The target was a Toprim domain-containing protein from a Euryarchaeota archaeon.

Target sequence: MSSKFSKKWLIKIASAFEISKEKNRDGLPILVEGKRDKDFLLELGFSGTIEVLNRGWSLEKLAIYLLEKNQVISENKKPILSLLMDWDRTGEKLQKKLVQIFSSMDEIVDETLRNELIRTLNGRTKTVEGIRFILSELQELMD

Starting antibody Fv: VH: QVQLVQSGAEVKKPGASVKVSCKAFGYTFTEYRLHWVRQAPGQGLEWVGWIKAKNGKTNYAQKFQGRVTMTRDTSISTAYMELSRLRSDDTAVYYCARQSLYYPLYWIWGQGTMVTVSS VL: DIQMTQSPSSVSASVGDRVTIACRASESIDFELNWYQQRPGKAPQLLIYAADFLFSGVPSRFSGSGSGTDFTLTINSLQPEDFATYYCQQVKKKPYTFGGGTKLEIK

Computed backbone of the complex, before any changes:
């Protein structure tokens, strides 16, 4: 018994995306697992920087690249980026590893959007791009 | 960054009018509703009404109907609230707040404008 | 108009205490209730929306519950920064009325 969200839960999902979109517009990059995840976020109206894993690099090399690319925004206690790996088995491992790597570089990542999506979607999808099944409902609420 | 900046404090006599401005930064002004909420000194919050930035449509609490006018100028991303026939019990801080796109929750507020009505 | 009644009007408490604030609506508002925190001289800040959804960045020691007419804000382990005034607001039906507020003071 799945499929449809109540209006109350759609409001929570839409709110999580609205807040993240504003942070992204204000200069917080988002790192996603794949191109389809990026395309989904673009369809939701994200307008800032969206980074995708480079499968030809080690995670450590990617982290160094992203740190150097985004060093201007890394000041005080601000997160360097929002980290949004999928929450299937592979995505969970990537998420944990990248958090650990950035932490070893004394950097904070923002996991807020991911945590909200995991909680609200409650297993109906385990990937960012998999959220497409409610895309039209989200767009209607967000406009 | 998203921000609402309000005009400065006002001192008015009973019977006068006041017009408070609220300038929006960092977002597409015409996509959102702006609400006005006031707070008398030492008192609670009171909803005044809202304006749709896109088309200027308004909704006012009955208490203020006939005395409040909300407008906006989309060319400078600014909303206004004008309150007429002022009384001493209109003394309050007046806040503008941006509604979320889909639901009346307010997470972006202006700094407030103190309006003092005294003889 | 929907009347919102908050209780108590003030609470004295110590850091580490658990505090519960009640809000009652004069008619059913389903889940359409928000909670705000206001520190002296500052604009209100959203804590909770839709009765029990914690707003982004709000500490997990805050929680909301209830539906229909009876609602509760709970702070499980008070911190020094939590001493403020708390307001509920119904957003079911215009005018979007606020409760009278609950001032939380250090003991």
């Amino acid at each position: 018994m799945s499929s449809k969200f109540s209006k109350k839960w759609l409001i929570k999902i839409a709110s999580a995306f609205e807040i993240s979109k504003e942070k992204n517009r204000d200069g917080l990059p988002i790192l996603v697992e794949g191109k389809r995840d990026k395309d989904f976020l673009l369809e939701l109206g994200f307008s800032g920087t969206i980074e995708v894993l480079n499968r030809g690099w080690s995670l450590e090399k990617l982290a160094i690249y992203l740190l150097e690319k985004n060093q201007v925004i890394s000041e005080n206690k601000k997160p360097i980026l929002s980290l949004l790996m999928d929450w299937d088995r592979t995505g969970e491992k990537l998420q944990k590893k990248l958090v650990q790597i950035f932490s070893s570089m004394d950097e904070i990542v923002d996991e807020t959007l991911r945590n909200e999506l995991i909680r609200t979607l409650n297993g109906r999808t385990k990937t960012v791009e998999g959220i497409r099944f409610i895309l039209s409902e989200l767009q209607e609420l967000m406009d | 960054q998203v921000q609402l900046v309000q005009s400065g404090a006002e001192v008015k006599k009973p019977g006068a009018s006041v017009k408070v401005s609220c300038k929006a930064f960092g977002y597409t002004f015409t996509e959102y509703r702006l609400h006005w909420v006031r707070q008398a000194p030492g008192q609670g919050l009171e909803w005044v009404g809202w304006i749709k930035a896109k088309n200027g449509k308004t909704n006012y609490a009955q208490k203020f109907q006939g005395r409040v006018t909300m407008t906006r100028d989309t060319s400078i991303s600014t909303a206004y609230m004008e309150l007429s026939r002022l009384r001493s019990d209109d003394t309050a801080v007046y806040y503008c707040a941006r509604q979320s796109l889909y639901y009346p929750l307010y997470w972006i507020w202006g700094q407030g404008t103190m309006v003092t009505v005294s003889s | 108009d929907i009347q919102m009644t908050q209780s108590p009007s003030s609470v004295s408490a110590s850091v580490g205490d658990r505090v519960t604030i009640a809000c009652r609506a004069s008619e059913s508002i389903d889940f359409e209730l928000n909670w705000y925190q206001q520190r002296p001289g500052k604009a209100p800040q959203l804590l909770i929306y839709a009765a029990d959804f914690l707003f982004s960045g709000v500490p997990s020691r805050f929680s909301g519950s209830g539906s229909g007419t009876d609602f509760t804000l709970t702070i499980n382990s008070l911190q020094p920064e939590d001493f403020a005034t708390y307001y509920c607001q119904q957003v079911k039906k215009k005018p979007y009325t606020f409760g009278g507020g609950t001032k939380l003071e250090i003991k």

Every structure and binding outcome described here was computed, and none was measured.

The first design, L:p.Phe31Ile/L:p.Ala50Leu, was predicted to destabilize the complex relative to the starting Fv, its parent. (H: and L: mark the antibody's heavy and light chains, unprefixed residues are the target's, and each chain is numbered sequentially.) Both original residues had rested against Lys8, which also formed a hydrogen bond with the backbone of L:Ala50. The variant could not be placed reliably, so crowding of this lysine by leucine was only a possible explanation.

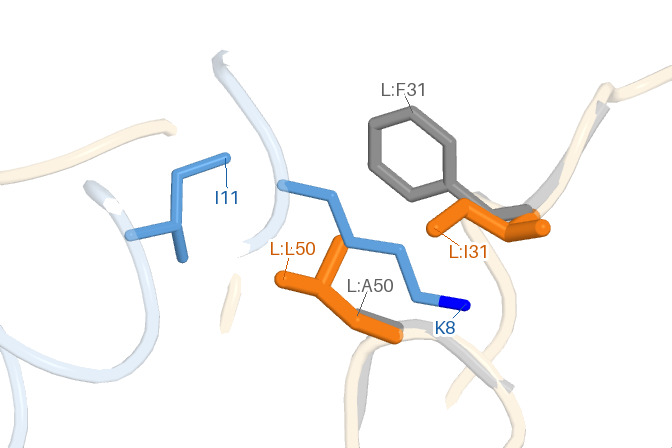
L:p.Phe31Ile/L:p.Ala50Leu overlaid on the parent's pose near Lys8 and Ile11, with old side chains gray, new ones orange and target residues blue. Dashes in these pictures mark polar contacts in a single prediction; the text follows the consensus of the predictions, so the two can differ.

H:p.Leu101Arg/L:p.Tyr49His was also predicted to destabilize the complex. H:Leu101 had lain against Glu18 and Met142, with a backbone hydrogen bond to Glu18, while L:Tyr49 had covered Ile11, Lys12 and Ser15. No dependable pose emerged, but the more polar replacements may have suited these partly nonpolar surfaces poorly.

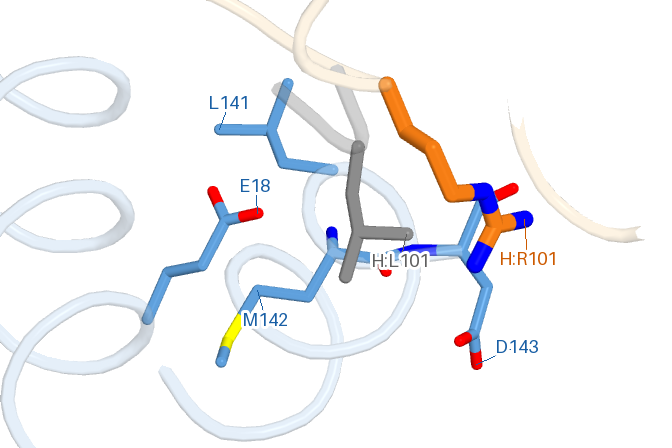
H:p.Leu101Arg overlaid on the parent's pose beside Glu18, Leu141, Met142 and Asp143.

For H:p.Ser100Gly/L:p.Phe53Leu, the prediction was again a less stable complex. Glycine removed the hydroxyl of H:Ser100, a hydrogen-bonding partner of Glu18, and leucine replaced a ring that had contacted Lys8, Trp9 and Lys12. Either loss could have mattered, and the new contacts remained uncertain.

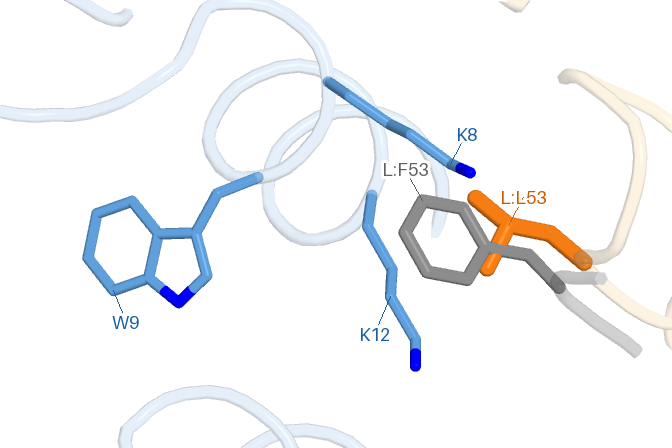
L:p.Phe53Leu with Lys8, Trp9 and Lys12.

Introducing H:p.Ser100Tyr/L:p.Ser56Thr was likewise expected to destabilize the complex. In the parent, H:Ser100 had bonded to Glu18 and L:Ser56 had touched Ile19. A bulky ring or a branched side chain might have fitted badly where a serine had sat, although there was no trustworthy pose to confirm this. The starting Fv remained the parent.

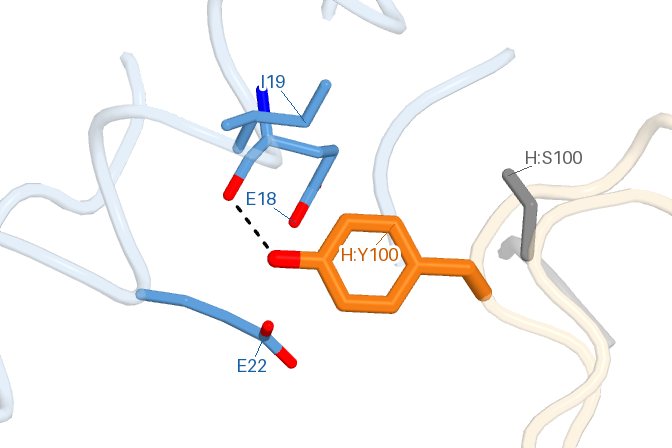
H:p.Ser100Tyr near Glu18, Ile19 and Glu22.

The design H:p.Tyr106Phe/L:p.Glu32Asp was predicted to stabilize the complex greatly and became the parent. Neither position made a persistent target contact before or after mutation, so direct contacts did not explain the gain. Removing a hydroxyl and shortening an acidic side chain may have altered how the binding loops settled.

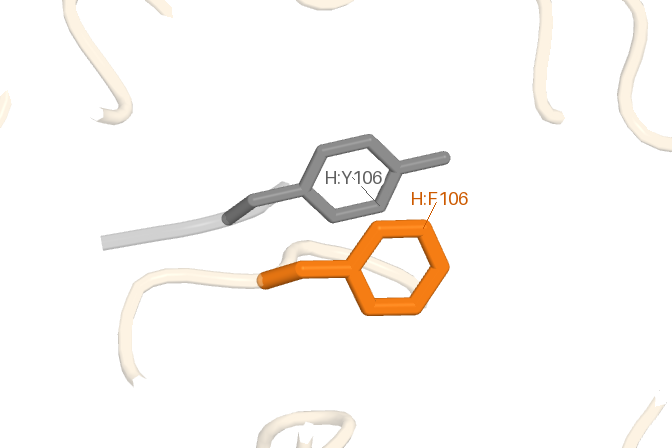
H:p.Tyr106Phe, with no target residue near enough to be drawn.

Adding H:p.Tyr32His/H:p.Leu105Met was predicted to stabilize the complex further, and both mutations were carried forward. H:Tyr32 had formed a hydrogen bond with Glu22, whereas histidine only grazed Glu18. Methionine, like the leucine before it, made marginal contact with Ser15. The contacts offered no clear reason for the improvement, but the tyrosine's hydrogen bond appeared dispensable.

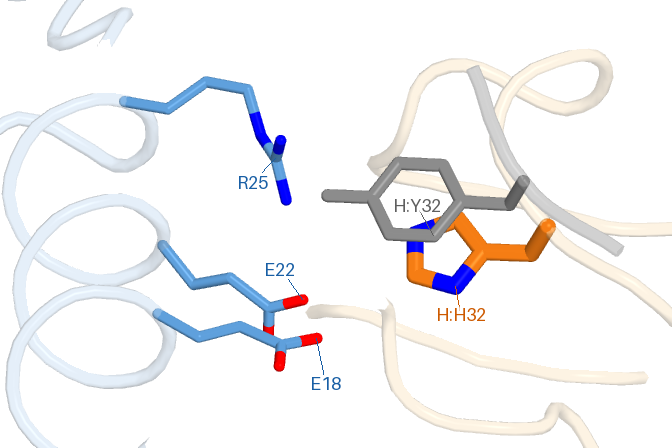
H:p.Tyr32His with Glu18, Glu22 and Arg25.

H:p.Arg98His/L:p.Tyr49Gln was predicted to destabilize the complex severely. H:Arg98 had formed a salt bridge with Glu22, despite lying near the similarly charged Arg25, and L:Tyr49 had rested on Ile11 and Ser15. The variant had no reliable placement. Histidine, being shorter and mostly neutral, was unlikely to preserve the bridge, and glutamine lacked the tyrosine's flat packing surface.

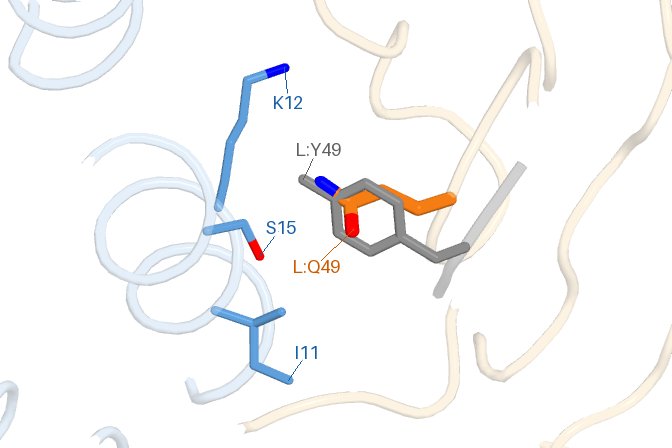
L:p.Tyr49Gln beside Ile11, Lys12 and Ser15.

With H:p.Tyr102Ala/H:p.Trp107Tyr, the complex was predicted to become more stable, and this design took over as parent. H:Tyr102 had spanned Ala14, Glu18, Leu141 and Met142; alanine kept the Ala14 contact and made a backbone hydrogen bond to Glu18. H:Trp107 had leaned on Glu18 and Ile19, whereas tyrosine lay against Glu22 and hydrogen-bonded to it.

Elsewhere, H:Leu101 regained Met142 and the L:Ala50 backbone regained its bond to Lys8, while the H:Gly26 backbone lost its bond to Arg25 and L:Tyr49 lost Ile11. Smaller side chains may have let the third heavy-chain loop seat its polar groups better, though neither mutation could be credited alone.

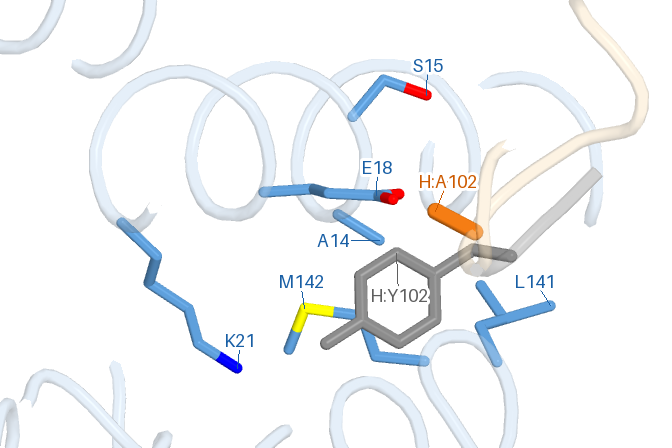
H:p.Tyr102Ala among Ala14, Ser15, Glu18, Lys21, Leu141 and Met142.

A large destabilization was predicted for H:p.Glu31Asp/L:p.Phe31Glu. The shorter heavy-chain acid lost a faint contact with Arg25. L:Phe31 had covered Lys8 and Ile11, but glutamate instead formed a salt bridge with Lys12, and the pose shifted. Contacts appeared with Ile19, Glu22 and Leu141, while Lys8 lost both its hydrogen bond to L:Ala50 and its salt bridge to L:Asp52, and H:Leu101 left Met142. The new charge pair apparently could not compensate.

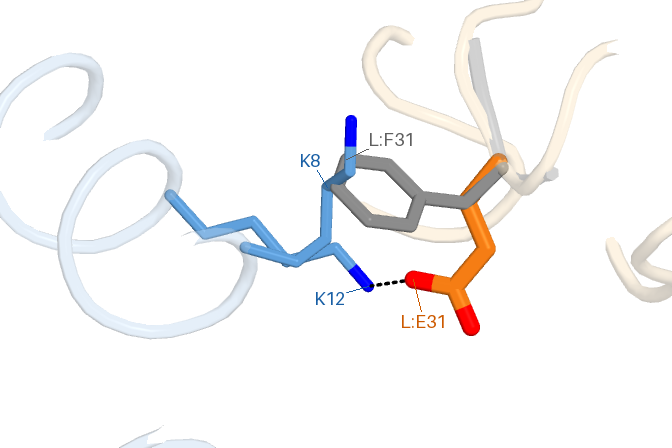
L:p.Phe31Glu near Lys8 and Lys12, with the parent overlaid on the new pose.

H:p.Arg98His/L:p.Phe31Glu was also predicted to destabilize the complex strongly. Histidine gave up the Glu22 salt bridge and made no lasting contact. This time L:Glu31 lay along Lys8 and paired with its charge, but again lacked the Ile11 contact. H:Leu101 and H:Ala102 lost their backbone bonds to Glu18, despite new loop packing around Ala14, Ser15 and Glu18. In neither design had a new salt bridge to lysine been enough.

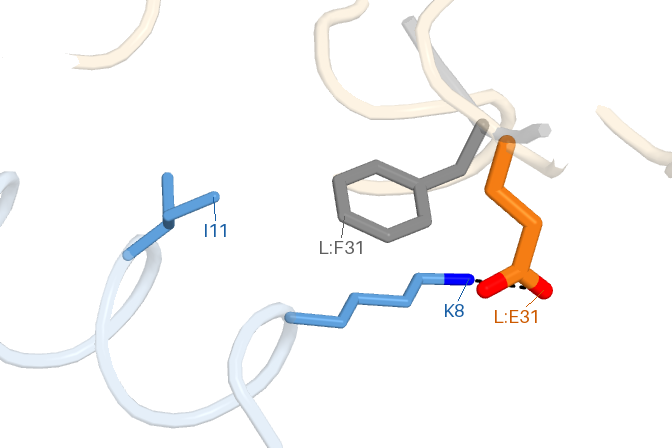
L:p.Phe31Glu with Lys8 and Ile11.

The mutations H:p.Ala102Tyr/H:p.Met105Ala gave a much less stable predicted complex. The restored tyrosine again reached Ala14, Glu18, Leu141 and Met142, but without alanine's backbone bond to Glu18, and H:Leu101 lost Met142. Truncating H:Met105 removed light contacts with Ser15 and Ile19. New hydrogen bonds from H:Ser100 and H:Tyr107 to Glu18 did not rescue the design. This fitted a preference for a small residue at H:102, although losing methionine could also have been responsible.

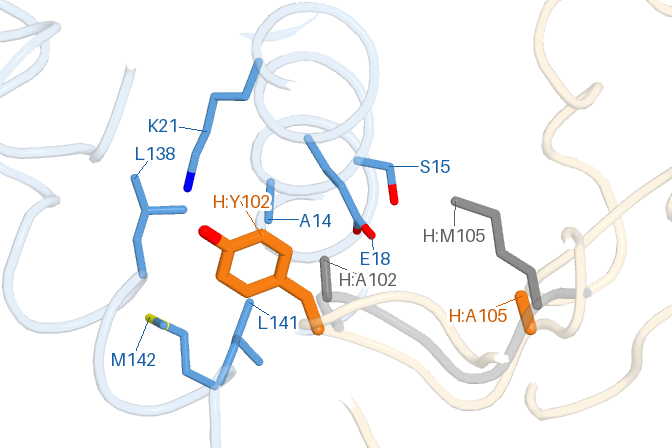
H:p.Ala102Tyr/H:p.Met105Ala with surrounding residues including Ala14, Ser15, Glu18, Leu141 and Met142.

L:p.Phe53Pro/L:p.Phe55Trp was predicted to destabilize the complex. Proline still touched Lys8 and Lys12, and tryptophan still touched Ile19. However, H:Tyr107 no longer packed against Glu22, nor L:Ser56 against Ile19, while L:Phe31 gained Lys7 and L:Tyr49 gained Ile11. A constrained backbone or a larger ring may have disturbed the wider fit even though the immediate partners were retained.

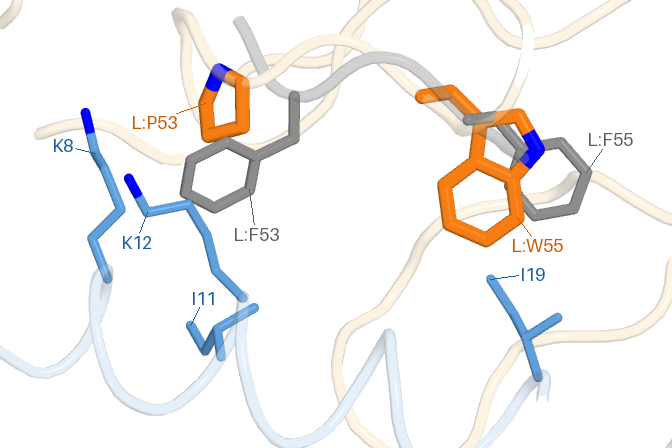
L:p.Phe53Pro/L:p.Phe55Trp alongside Lys8, Ile11, Lys12 and Ile19.

Destabilization was also the prediction for H:p.Arg98Lys/L:p.Phe31Thr. Lysine preserved the Glu22 salt bridge, while threonine kept Lys8 but lost Ile11. H:Ala102 exchanged its Ala14 contact and Glu18 bond for contact with Leu141, and Ile19 gained H:Tyr107 but lost L:Ser56. Every replacement of L:Phe31 had thus accompanied a poorer outcome, suggesting that its ring was useful, although none was tested alone.

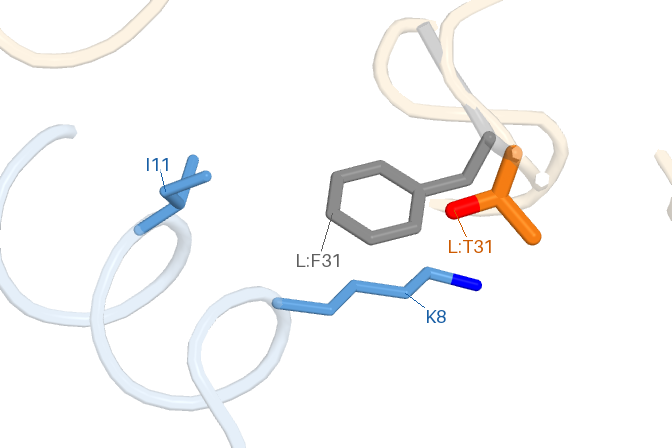
L:p.Phe31Thr beside Lys8 and Ile11.

H:p.Leu101Gly/L:p.Leu54Phe was predicted to destabilize the complex substantially. Position L:54 only brushed Lys12 with either side chain. Glycine, however, reduced the packing and backbone bond of H:Leu101 to glancing contacts with Glu18 and the target's C-terminal residues. H:Ala102 again traded Ala14 and Glu18 for Leu141, and L:Ala50 lost its bond to Lys8. The leucine had probably helped to anchor a loop that glycine left more flexible.

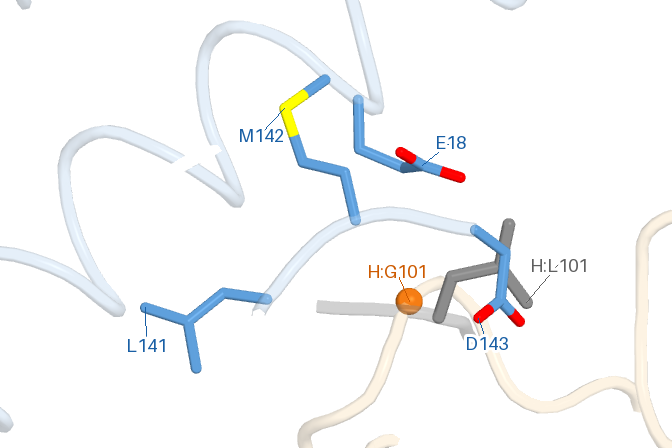
H:p.Leu101Gly with Glu18, Leu141, Met142 and Asp143.

The best design overall carried H:p.Tyr32His/H:p.Tyr102Ala/H:p.Leu105Met/H:p.Tyr106Phe/H:p.Trp107Tyr/L:p.Glu32Asp. It was predicted to form a far more stable complex than the starting Fv, with moderate confidence in the modelled interface.

Its sequence was: VH: QVQLVQSGAEVKKPGASVKVSCKAFGYTFTEHRLHWVRQAPGQGLEWVGWIKAKNGKTNYAQKFQGRVTMTRDTSISTAYMELSRLRSDDTAVYYCARQSLAYPMFYIWGQGTMVTVSS VL: DIQMTQSPSSVSASVGDRVTIACRASESIDFDLNWYQQRPGKAPQLLIYAADFLFSGVPSRFSGSGSGTDFTLTINSLQPEDFATYYCQQVKKKPYTFGGGTKLEIK

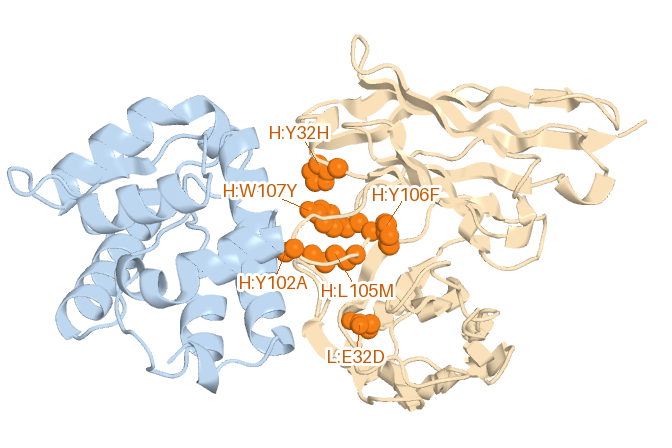
The whole final complex, with the target pale blue, the antibody pale orange and side chains differing from the start as orange spheres.

Taken together, the predictions favored a binder that met both the acidic and the basic parts of a helical surface. On the acidic side, they favored a long, positive side chain at H:98 and a hydrogen-bonding tyrosine at H:107, both facing Glu22. Hydrophobic H:Leu101 covered Met142 and small H:Ala102 sat on Ala14, with both backbones bonded to Glu18, while H:Tyr103 contacted Ile11. On the basic side, they favored aromatic rings at L:31 and L:53 against Lys8, Ile11 and Lys12, with acidic L:Asp52 and the backbone of small L:Ala50 holding Lys8. Between these regions, L:Tyr49 covered Ser15, and L:Phe55 and L:Ser56 covered Ile19.

Because the mutations came in pairs, these individual preferences remained inferences. The predictions favored keeping the conservative changes made at or beyond the edge of the interface. They disfavored removing the charge at H:98, placing glycine at H:100 or H:101, restoring bulk at H:102, and trading the light chain's aromatic contacts for smaller or charged side chains, even when a new salt bridge formed.